# Shaping a nanobody against a bacterial ABM domain-containing protein

The target, an ABM domain-containing protein from bacteria: MPHILEMPCFKIKDGVSEADFLRAHEKFNREFMSKQKGYVSHSLIRNGAKWFDVAVWDSVASKQKAYIDIYKYDGIEEYMSFIDQEGTDDDIPLYTVVTTY

The starting nanobody: QVQLVESGGGLVQAGDSLRVSCAGSGFISDLPVKGWFRQAPGKEREFVASIIFGVMTNYADSVRGRFTISRDNAESMMYLQMNSLKPEDTAVYYCAAALNYYGRRLKPDKYDYWGQGTQVTVSS

This is the structural model for those sequences.
């Protein structure tokens, strides 16, 4: 089965420290994302004030399970407290990874 | 087809309060995104409130300050507390759930699962 990729685009809230956000993002990855079954990779990228959280999963099913389980992660409220929900895209396309070299 | 089941609708007078409830079953009850929508006769279904991860809430401007969405994870229940009800709040109220948790989830097409609806009628 081909891997799948998603890359939600968001902004962080006005007035929050980028250093604090990066620390929270590392914690979120270490404590939750990297432990999920079917996790392949997780990259944080940016273009100016826009951030993209690039996640690759081994299947749609693995991603779906992670989405279900993330709400049980004790740190999710802390992580989401940095995110500007109004600056977050509502539509997150799901991409099929055709080839990686 | 077991999805979401609303309850608690009824006939009330303007100024009254009412709480509607939504029960989910199976994996649907665990989904990170829950929402309330409403549909008045002859109108399109409109956003009322959403709750993401049980903690992040959003409200339509017309209900902000009067309505409160909440989630009881232990009971797999979602609630909409409606205070200071007005005749224009009369509608069928639907609960909905979704997997994709990005954004504020304000549009019906962002939701994957729906209940049957519960009627709320507010008389003047």
């Amino acid at each position: 089965m081909p891997h799948i990729l998603e890359m939600p685009c968001f902004k962080i809230k006005d007035g929050v420290s980028e250093a604090d956000f990066l620390r929270a993002h590392e914690k979120f990855n270490r404590e939750f994302m990297s432990k999920q079954k079917g996790y392949v990779s997780h990259s944080l990228i940016r273009n100016g004030a826009k951030w993209f959280d690039v996640a690759v999963w081994d299947s749609v099913a693995s991603k779906q399970k992670a989405y279900i389980d993330i709400y049980k992660y004790d740190g999710i409220e802390e992580y989401m407290s940095f995110i500007d929900q109004e600056g977050t895209d509502d539509d997150i396309p799901l991409y099929t990874v055709v080839t990686t070299y | 087809q077991v999805q979401l089941v609303e309850s608690g609708g009824g006939l009330v007078q303007a100024g009254d309060s009412l709480r509607v409830s939504c029960a989910g079953s199976g994996f649907i009850s665990d989904l990170p995104v829950k929402g309330w929508f409403r549909q008045a006769p002859g109108k399109e279904r409109e956003f009322v409130a959403s709750i993401i991860f049980g903690v992040m809430t959003n409200y339509a401007d017309s209900v902000r300050g009067r309505f409160t969405i909440s989630r009881d994870n232990a009971e797999s229940m979602m609630y909409l507390q409606m205070n200071s009800l007005k005749p224009e709040d009369t509608a069928v109220y639907y609960c909905a759930a979704a997997l994709n948790y990005y954004g504020r989830r304000l549009k019906p097409d962002k939701y994957d699962y729906w209940g049957q609806g519960t009627q709320v009628t507010v008389s003047s």

The site has a helical face, where target Tyr67, Ile68, Ile70, Tyr71, Ile76 and Met80 meet the binder's CDR loops. Binder framework residues Arg71 and Asn73 also hydrogen-bond to target Tyr71. CDR3 extends to target loops bearing Pro8, Ile92 and several acidic residues.

Numbering is sequential along each chain and follows no antibody scheme. All structures and binding outcomes here are computed, with no experiments behind them. Each candidate is built on, and compared with, the current lead, initially the starting nanobody.

## CDR3 between the target's helices and loops

Is Tyr101Val + Leu106Asn, in CDR3, predicted to improve on the current lead?

Result: No, the two are roughly equal. Binder Tyr101 rests against target Tyr67 and Ile70, whereas the smaller valine only grazes the surface. Position 106 has no steady contact either way. A new hydrogen bond from binder Asn100 to the target's Asp90 backbone may offset the lost packing.

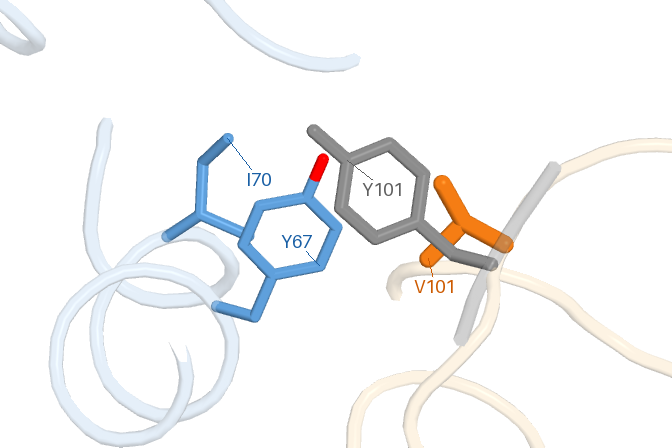
Tyr101Val is shown with the old side chain in gray, the new one in orange, and target Tyr67 and Ile70 in blue. Throughout, dashed lines are the polar contacts of just the one model drawn; the text follows the consensus of the predictions, so the two can differ.

How would you describe the predicted impact of Tyr102Met on binding?

Result: Negligible, most likely. Tyrosine lies against target Pro8, Thr88 and Ile92, and methionine keeps only Ile92. The ring therefore seems dispensable in this setting.

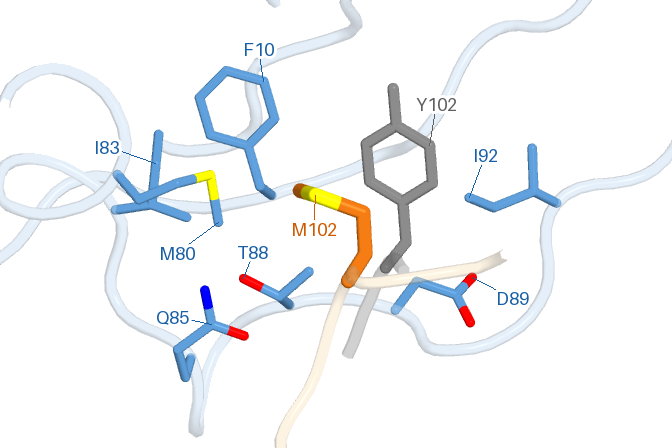
Tyr102Met appears with target residues including Phe10, Thr88 and Ile92.

If the binder carried Leu99Tyr + Tyr102Asp in CDR3, would its predicted binding get stronger?

Result: No, it stays about the same. Binder Leu99 touches target Gln64, Tyr67 and Ile68, while tyrosine keeps only Ile68. Binder Asp102 trades ring packing for a backbone-to-backbone hydrogen bond with target Ile92, but brings its negative charge near target Asp91. The pose also shifts, making the individual effects hard to separate.

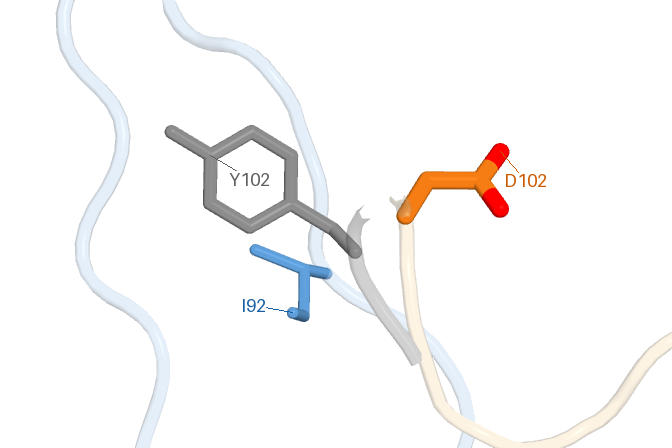
Tyr102Asp appears beside target Ile92, with the old binder laid onto the new pose.

Does the CDR3 pair Leu99Phe + Lys110Asn improve or worsen modelled binding?

Result: It improves it, and this candidate becomes the current lead. Phenylalanine keeps leucine's contacts with target Gln64, Tyr67 and Ile68, offering them a broader nonpolar face. Position 110 gives up its salt bridge to target Asp91. Elsewhere, binder Asn100 and Tyr102 gain hydrogen bonds to target Tyr67 and Tyr79, respectively. CDR3 may be better seated, but neither substitution can be credited alone.

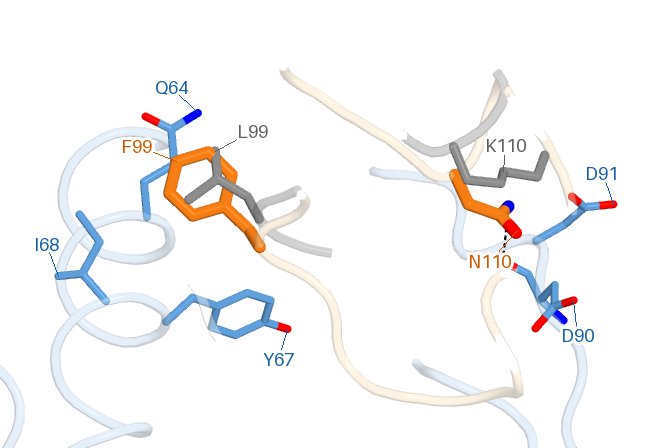
Leu99Phe + Lys110Asn is shown with target Gln64, Tyr67, Ile68, Asp90 and Asp91.

How would Tyr101His change the binder's engagement with the target?

Result: It is predicted to weaken engagement, so tyrosine stays. In the current lead, tyrosine contacts target Ile70 and Met80, but histidine keeps only Met80. Its binder neighbors also lose hydrogen bonds to target Tyr67 and Asp53. Since valine is tolerated in the earlier pair, histidine's polarity on this hydrophobic patch is a likelier cause than its size.

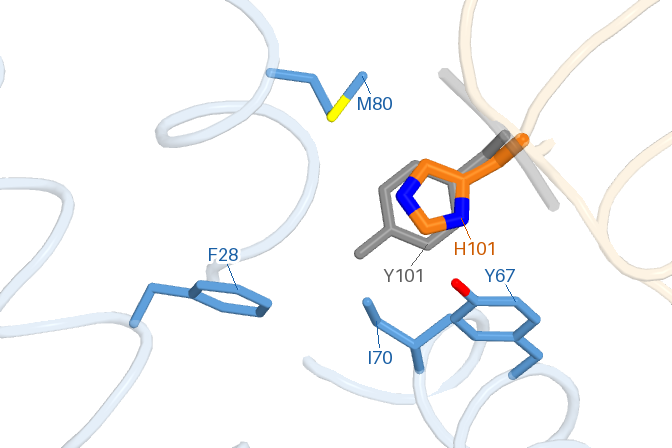
Tyr101His appears with target Phe28, Tyr67, Ile70 and Met80.

## CDR1 and CDR2 along the helical face

What is the predicted binding verdict on Asp30Leu, in CDR1?

Result: Indifferent, with no real change. Aspartate forms a salt bridge with target Lys72, while leucine merely brushes target Ile68 and Tyr71. The charge pair apparently adds little, as is common when water competes for both partners.

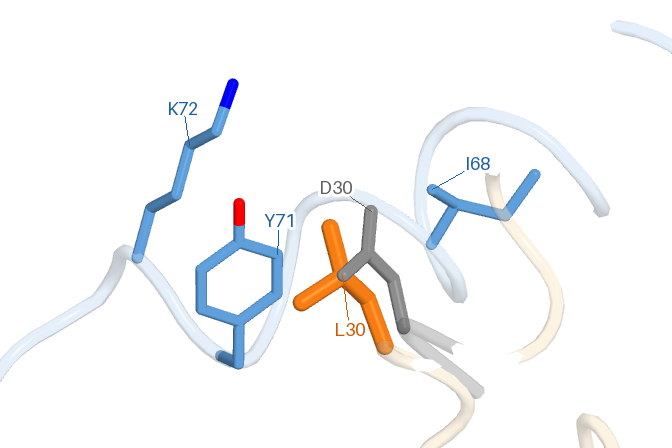
Asp30Leu is drawn with target Ile68, Tyr71 and Lys72.

Is Val55His, in CDR2, predicted to be an improvement on the current lead?

Result: Yes, and it is carried forward. Valine can only rest against target Glu77. Histidine keeps that contact and adds a hydrogen bond, so a donor probably suits the carboxylate better than a hydrocarbon does. Binder Pro32 also picks up contact with target Tyr67.

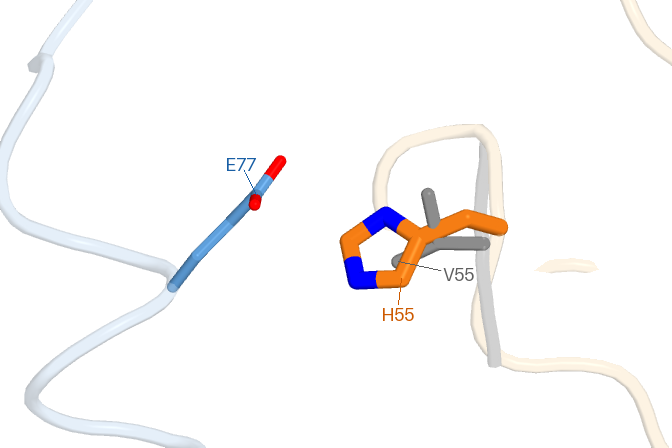
Val55His appears beside target Glu77.

## Around the target's strands, loops and Ile68

What impact on binding would you expect from Tyr102Phe, in CDR3?

Result: Most likely a negligible one, by prediction. Removing the hydroxyl costs hydrogen bonds to target Asp53 and Tyr79. The ring keeps target Pro8 but exchanges Phe10, Ile83 and Thr88 for Ile92. Those hydrogen bonds may do little more than repay the cost of taking a hydroxyl out of water.

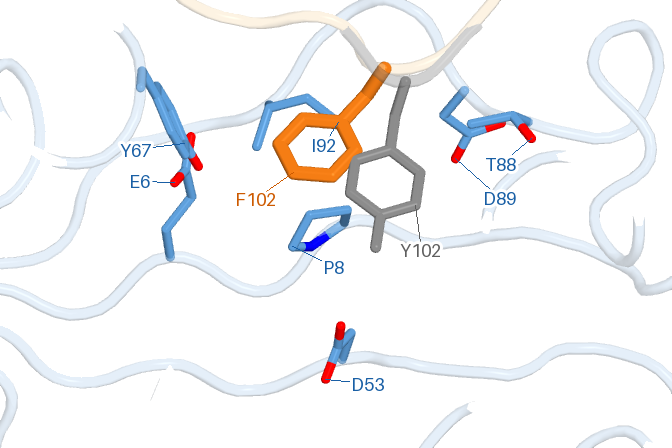
Tyr102Phe is shown with target residues including Pro8, Asp53, Thr88 and Ile92.

If CDR3 carried Asn100Gln + Asn110Leu, would binding get stronger?

Result: Yes, it is predicted to, and both substitutions enter the current lead. Glutamine preserves the hydrogen bonds to target Glu6 and Tyr67 and the contact with Ile92, though it no longer packs against Tyr67. Leucine still lies against target Asp90 but loses asparagine's bond to that backbone. These contacts do not explain the gain or reveal which substitution supplies it.

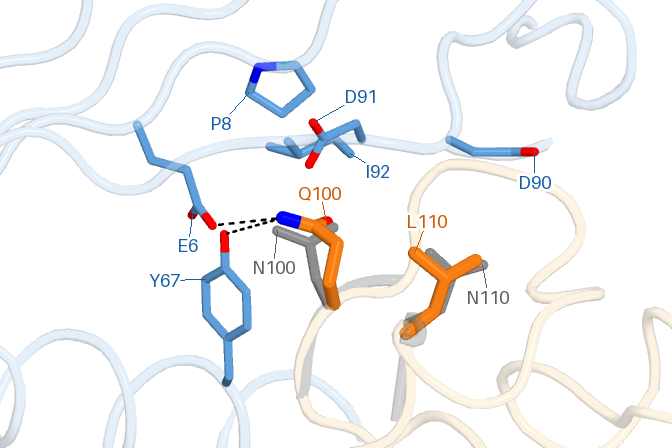
Asn100Gln + Asn110Leu appears with target residues including Glu6, Tyr67, Asp90 and Ile92.

Can you tell whether Tyr102Trp improves or worsens predicted binding?

Result: Neither, as it looks neutral. Tryptophan retains tyrosine's packing partners and adds target Asp53 and Ile92 to them, but loses the hydrogen bonds to Asp53 and Tyr79. The pocket seems to accept a larger ring without rewarding it.

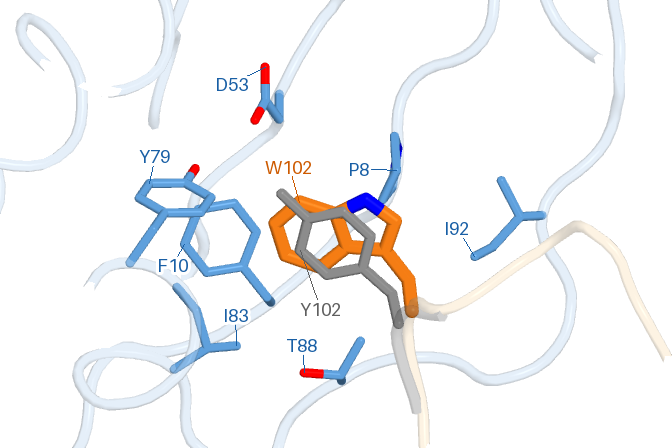
Tyr102Trp is drawn with target Pro8, Phe10, Asp53, Tyr79, Ile83, Thr88 and Ile92.

How would Phe27Trp + Tyr102Phe, in CDR1 and CDR3, change modelled engagement?

Result: It leaves engagement essentially unchanged. Either ring at binder position 27 leans on target Ile68, so the extra bulk finds no new partner. Binder Phe102 again lacks the hydroxyl's bonds, but here stays against target Pro8, Phe10, Ile83 and Thr88.

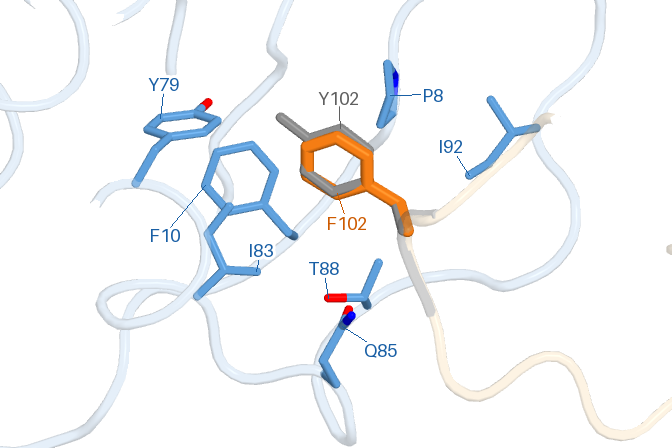
Tyr102Phe appears with target residues including Pro8, Phe10, Tyr79 and Ile83.

What is the binding verdict on Gln100Leu + Tyr101Asn, in CDR3?

Result: Unfavorable, with far weaker predicted binding, and the pair is dropped. The two positions roughly exchange surroundings. Binder Leu100 abandons the hydrogen bonds to target Glu6 and Tyr67 for the hydrophobic Ile70, Ile76 and Met80. Binder Asn101 leaves tyrosine's place on that patch for target Ile92, and framework contacts with target Tyr71 are lost too. Reversing the polar and hydrophobic order plausibly disrupts the fit, though neither substitution is tested alone.

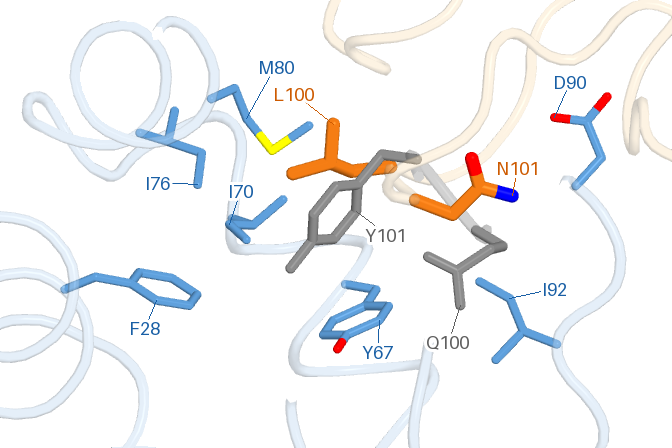
Gln100Leu + Tyr101Asn is shown with target residues including Tyr67, Ile70, Ile76, Met80 and Ile92.

## CDR2 near target Tyr71

Is Gly54Arg, in CDR2, predicted to improve on the current lead?

Result: Yes, and this candidate takes its place. Glycine hardly reaches target Tyr71, whereas arginine lies along it and hydrogen-bonds to its backbone. The backbones of binder Arg54 and His55 also gain bonds to target Glu77. Arginine's long stem and donor-rich tip probably help anchor CDR2, outweighing losses such as the bond between binder Gln100 and target Tyr67.

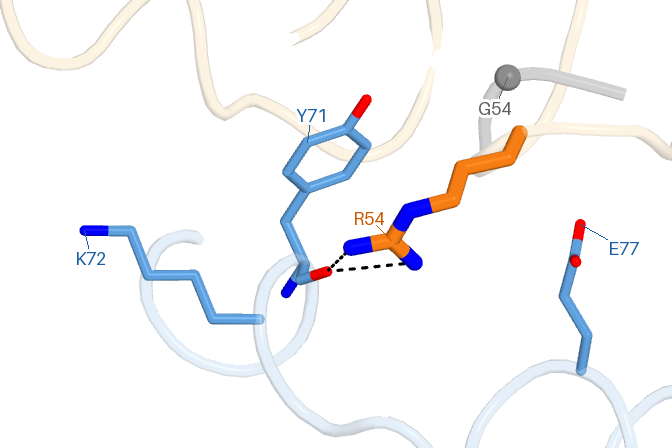
Gly54Arg appears with target Tyr71, Lys72 and Glu77.

How would you describe the predicted impact of the neighboring Phe53Asn?

Result: Negative, most likely, so phenylalanine stays. Its ring spans target Ile70, Tyr71, Ile76 and Glu77, while asparagine keeps only Ile76. Binder His55 also loses its hydrogen bonds to target Glu77. The ring likely both covers hydrophobic surface and positions the rest of CDR2.

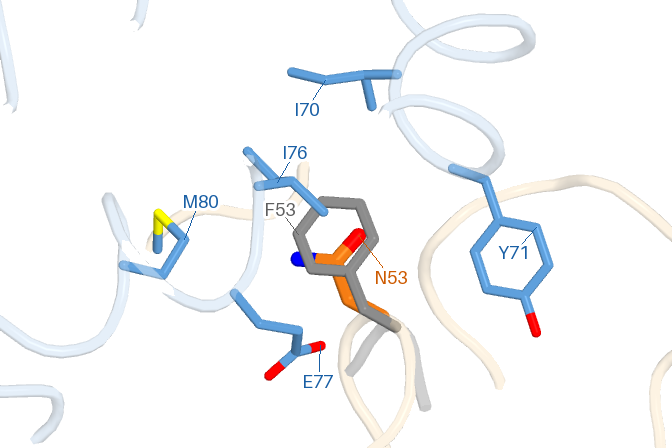
Phe53Asn is drawn with target Ile70, Tyr71, Ile76, Glu77 and Met80.

## CDR3 from the helical face to the acidic loop

If the binder carried Phe99Tyr, would its computed binding get stronger?

Result: No, it stays about the same. Both rings cover target Gln64, Tyr67 and Ile68, and the added hydroxyl finds no hydrogen-bond partner on the target.

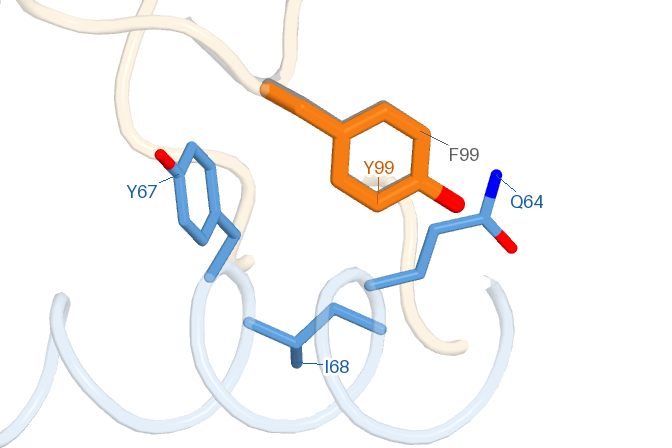
Phe99Tyr appears with target Gln64, Tyr67 and Ile68.

Does Arg104Lys improve or worsen predicted binding?

Result: Neither, as it appears neutral. Both long, positive side chains run alongside target Gln85 and Glu86. Lysine adds a salt bridge to Glu86, but that pairing brings no evident benefit.

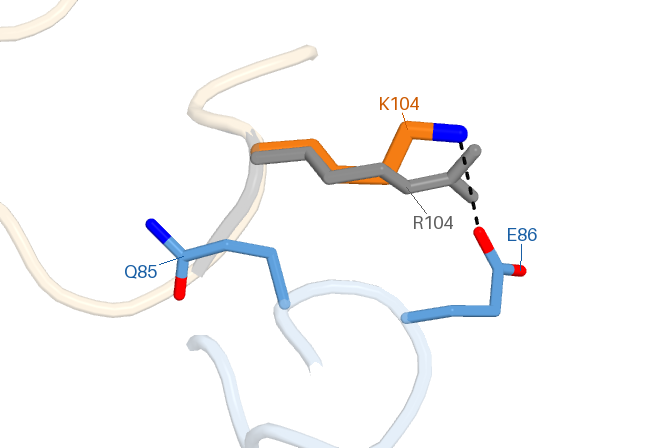
Arg104Lys is shown beside target Gln85 and Glu86.

How would Tyr101Asn + Tyr102Lys change engagement with the target?

Result: It greatly weakens predicted engagement, and the current lead stands. Binder Asn101 only skims target Tyr67, Ile70 and Met80 and loses the backbone hydrogen bond to Gln85. Binder Lys102 keeps target Pro8 and Thr88 but loses Phe10, Met80, Ile83 and the hydroxyl's bonds. Stripping both hydrophobic patches of their rings is a plausible cause. Asn101 features in both severe setbacks, which makes it suspect without isolating it.

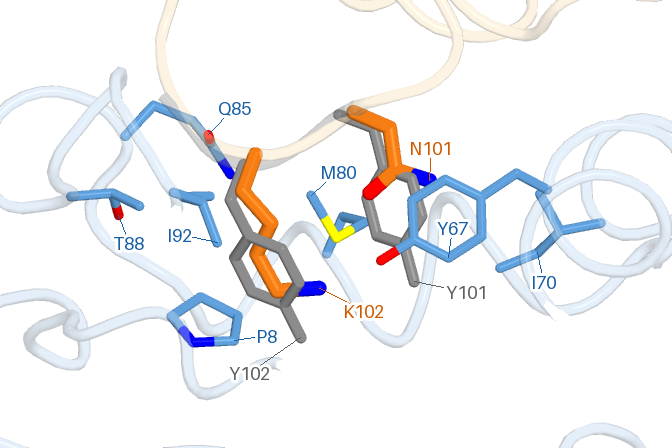
Tyr101Asn + Tyr102Lys appears with target residues including Pro8, Tyr67, Ile70, Met80 and Thr88.

What is the computed binding verdict on Leu110Ile?

Result: Indifferent. Either isomer sits against target Asp90. The backbones of binder Arg104 and Arg105 gain hydrogen bonds to that aspartate, and binder Gln100 regains its bond to target Tyr67, yet the prediction barely moves.

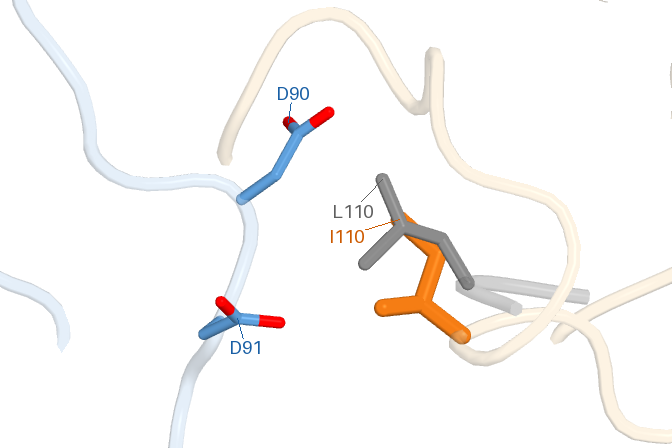
Leu110Ile is drawn with target Asp90 and Asp91.

With binder Arg54 now present, is Tyr102Phe predicted to improve on the current lead?

Result: No, they are roughly equal. Both rings contact target Pro8, Phe10, Met80, Ile83 and Thr88, and only the hydrogen bonds to Asp53 and Tyr79 disappear. This is the cleanest sign that the hydroxyl is optional.

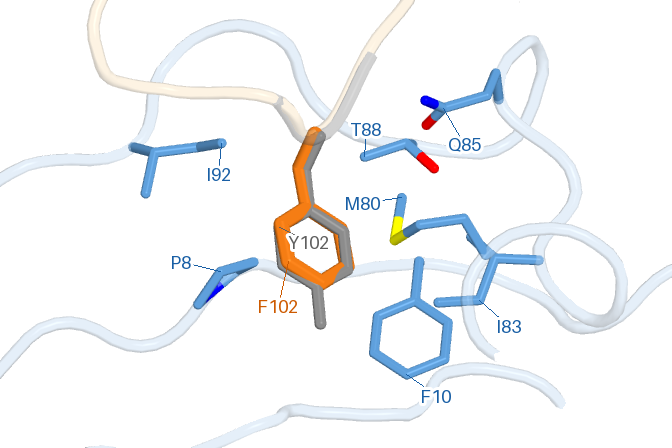
Tyr102Phe is shown with target residues including Pro8, Phe10, Met80, Ile83 and Thr88.

## The whole interface

The best design carries Gly54Arg + Val55His + Leu99Phe + Asn100Gln + Lys110Leu. It is predicted to bind far better than the starting nanobody, and its interface is modelled with confidence.

Its sequence: QVQLVESGGGLVQAGDSLRVSCAGSGFISDLPVKGWFRQAPGKEREFVASIIFRHMTNYADSVRGRFTISRDNAESMMYLQMNSLKPEDTAVYYCAAAFQYYGRRLKPDLYDYWGQGTQVTVSS

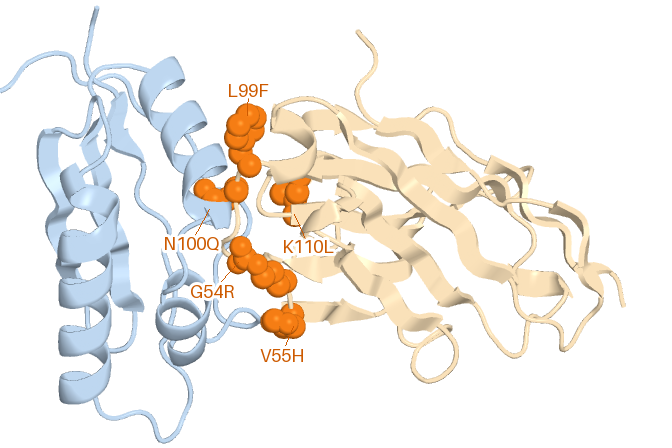
The final complex shows the target in pale blue and the binder in pale orange, with side chains that differ from the start as orange spheres.

The predictions favor hydrophobic cover for the target's helical face, supplied by binder Phe53, Tyr101, and phenylalanine or tyrosine at 99. Beside that patch, they favor hydrogen-bond donors in CDR2. Binder Arg54 and His55, which engage target Tyr71 and Glu77, each help as a single substitution. Binder Gln100 and Leu110 are supported only as a pair, with isoleucine serving equally at 110, and the gain with Phe99 likewise comes from a pair.

Binder position 102 makes extensive contact but is permissive, accepting phenylalanine, tryptophan or, in the starting design, methionine. Salt bridges from binder positions 30 and 104 make little predicted difference.

What the predictions disfavor is a smaller polar residue against the hydrophobic helical face: asparagine at binder position 53, histidine at 101, and above all Asn101 combined with Leu100 or Lys102.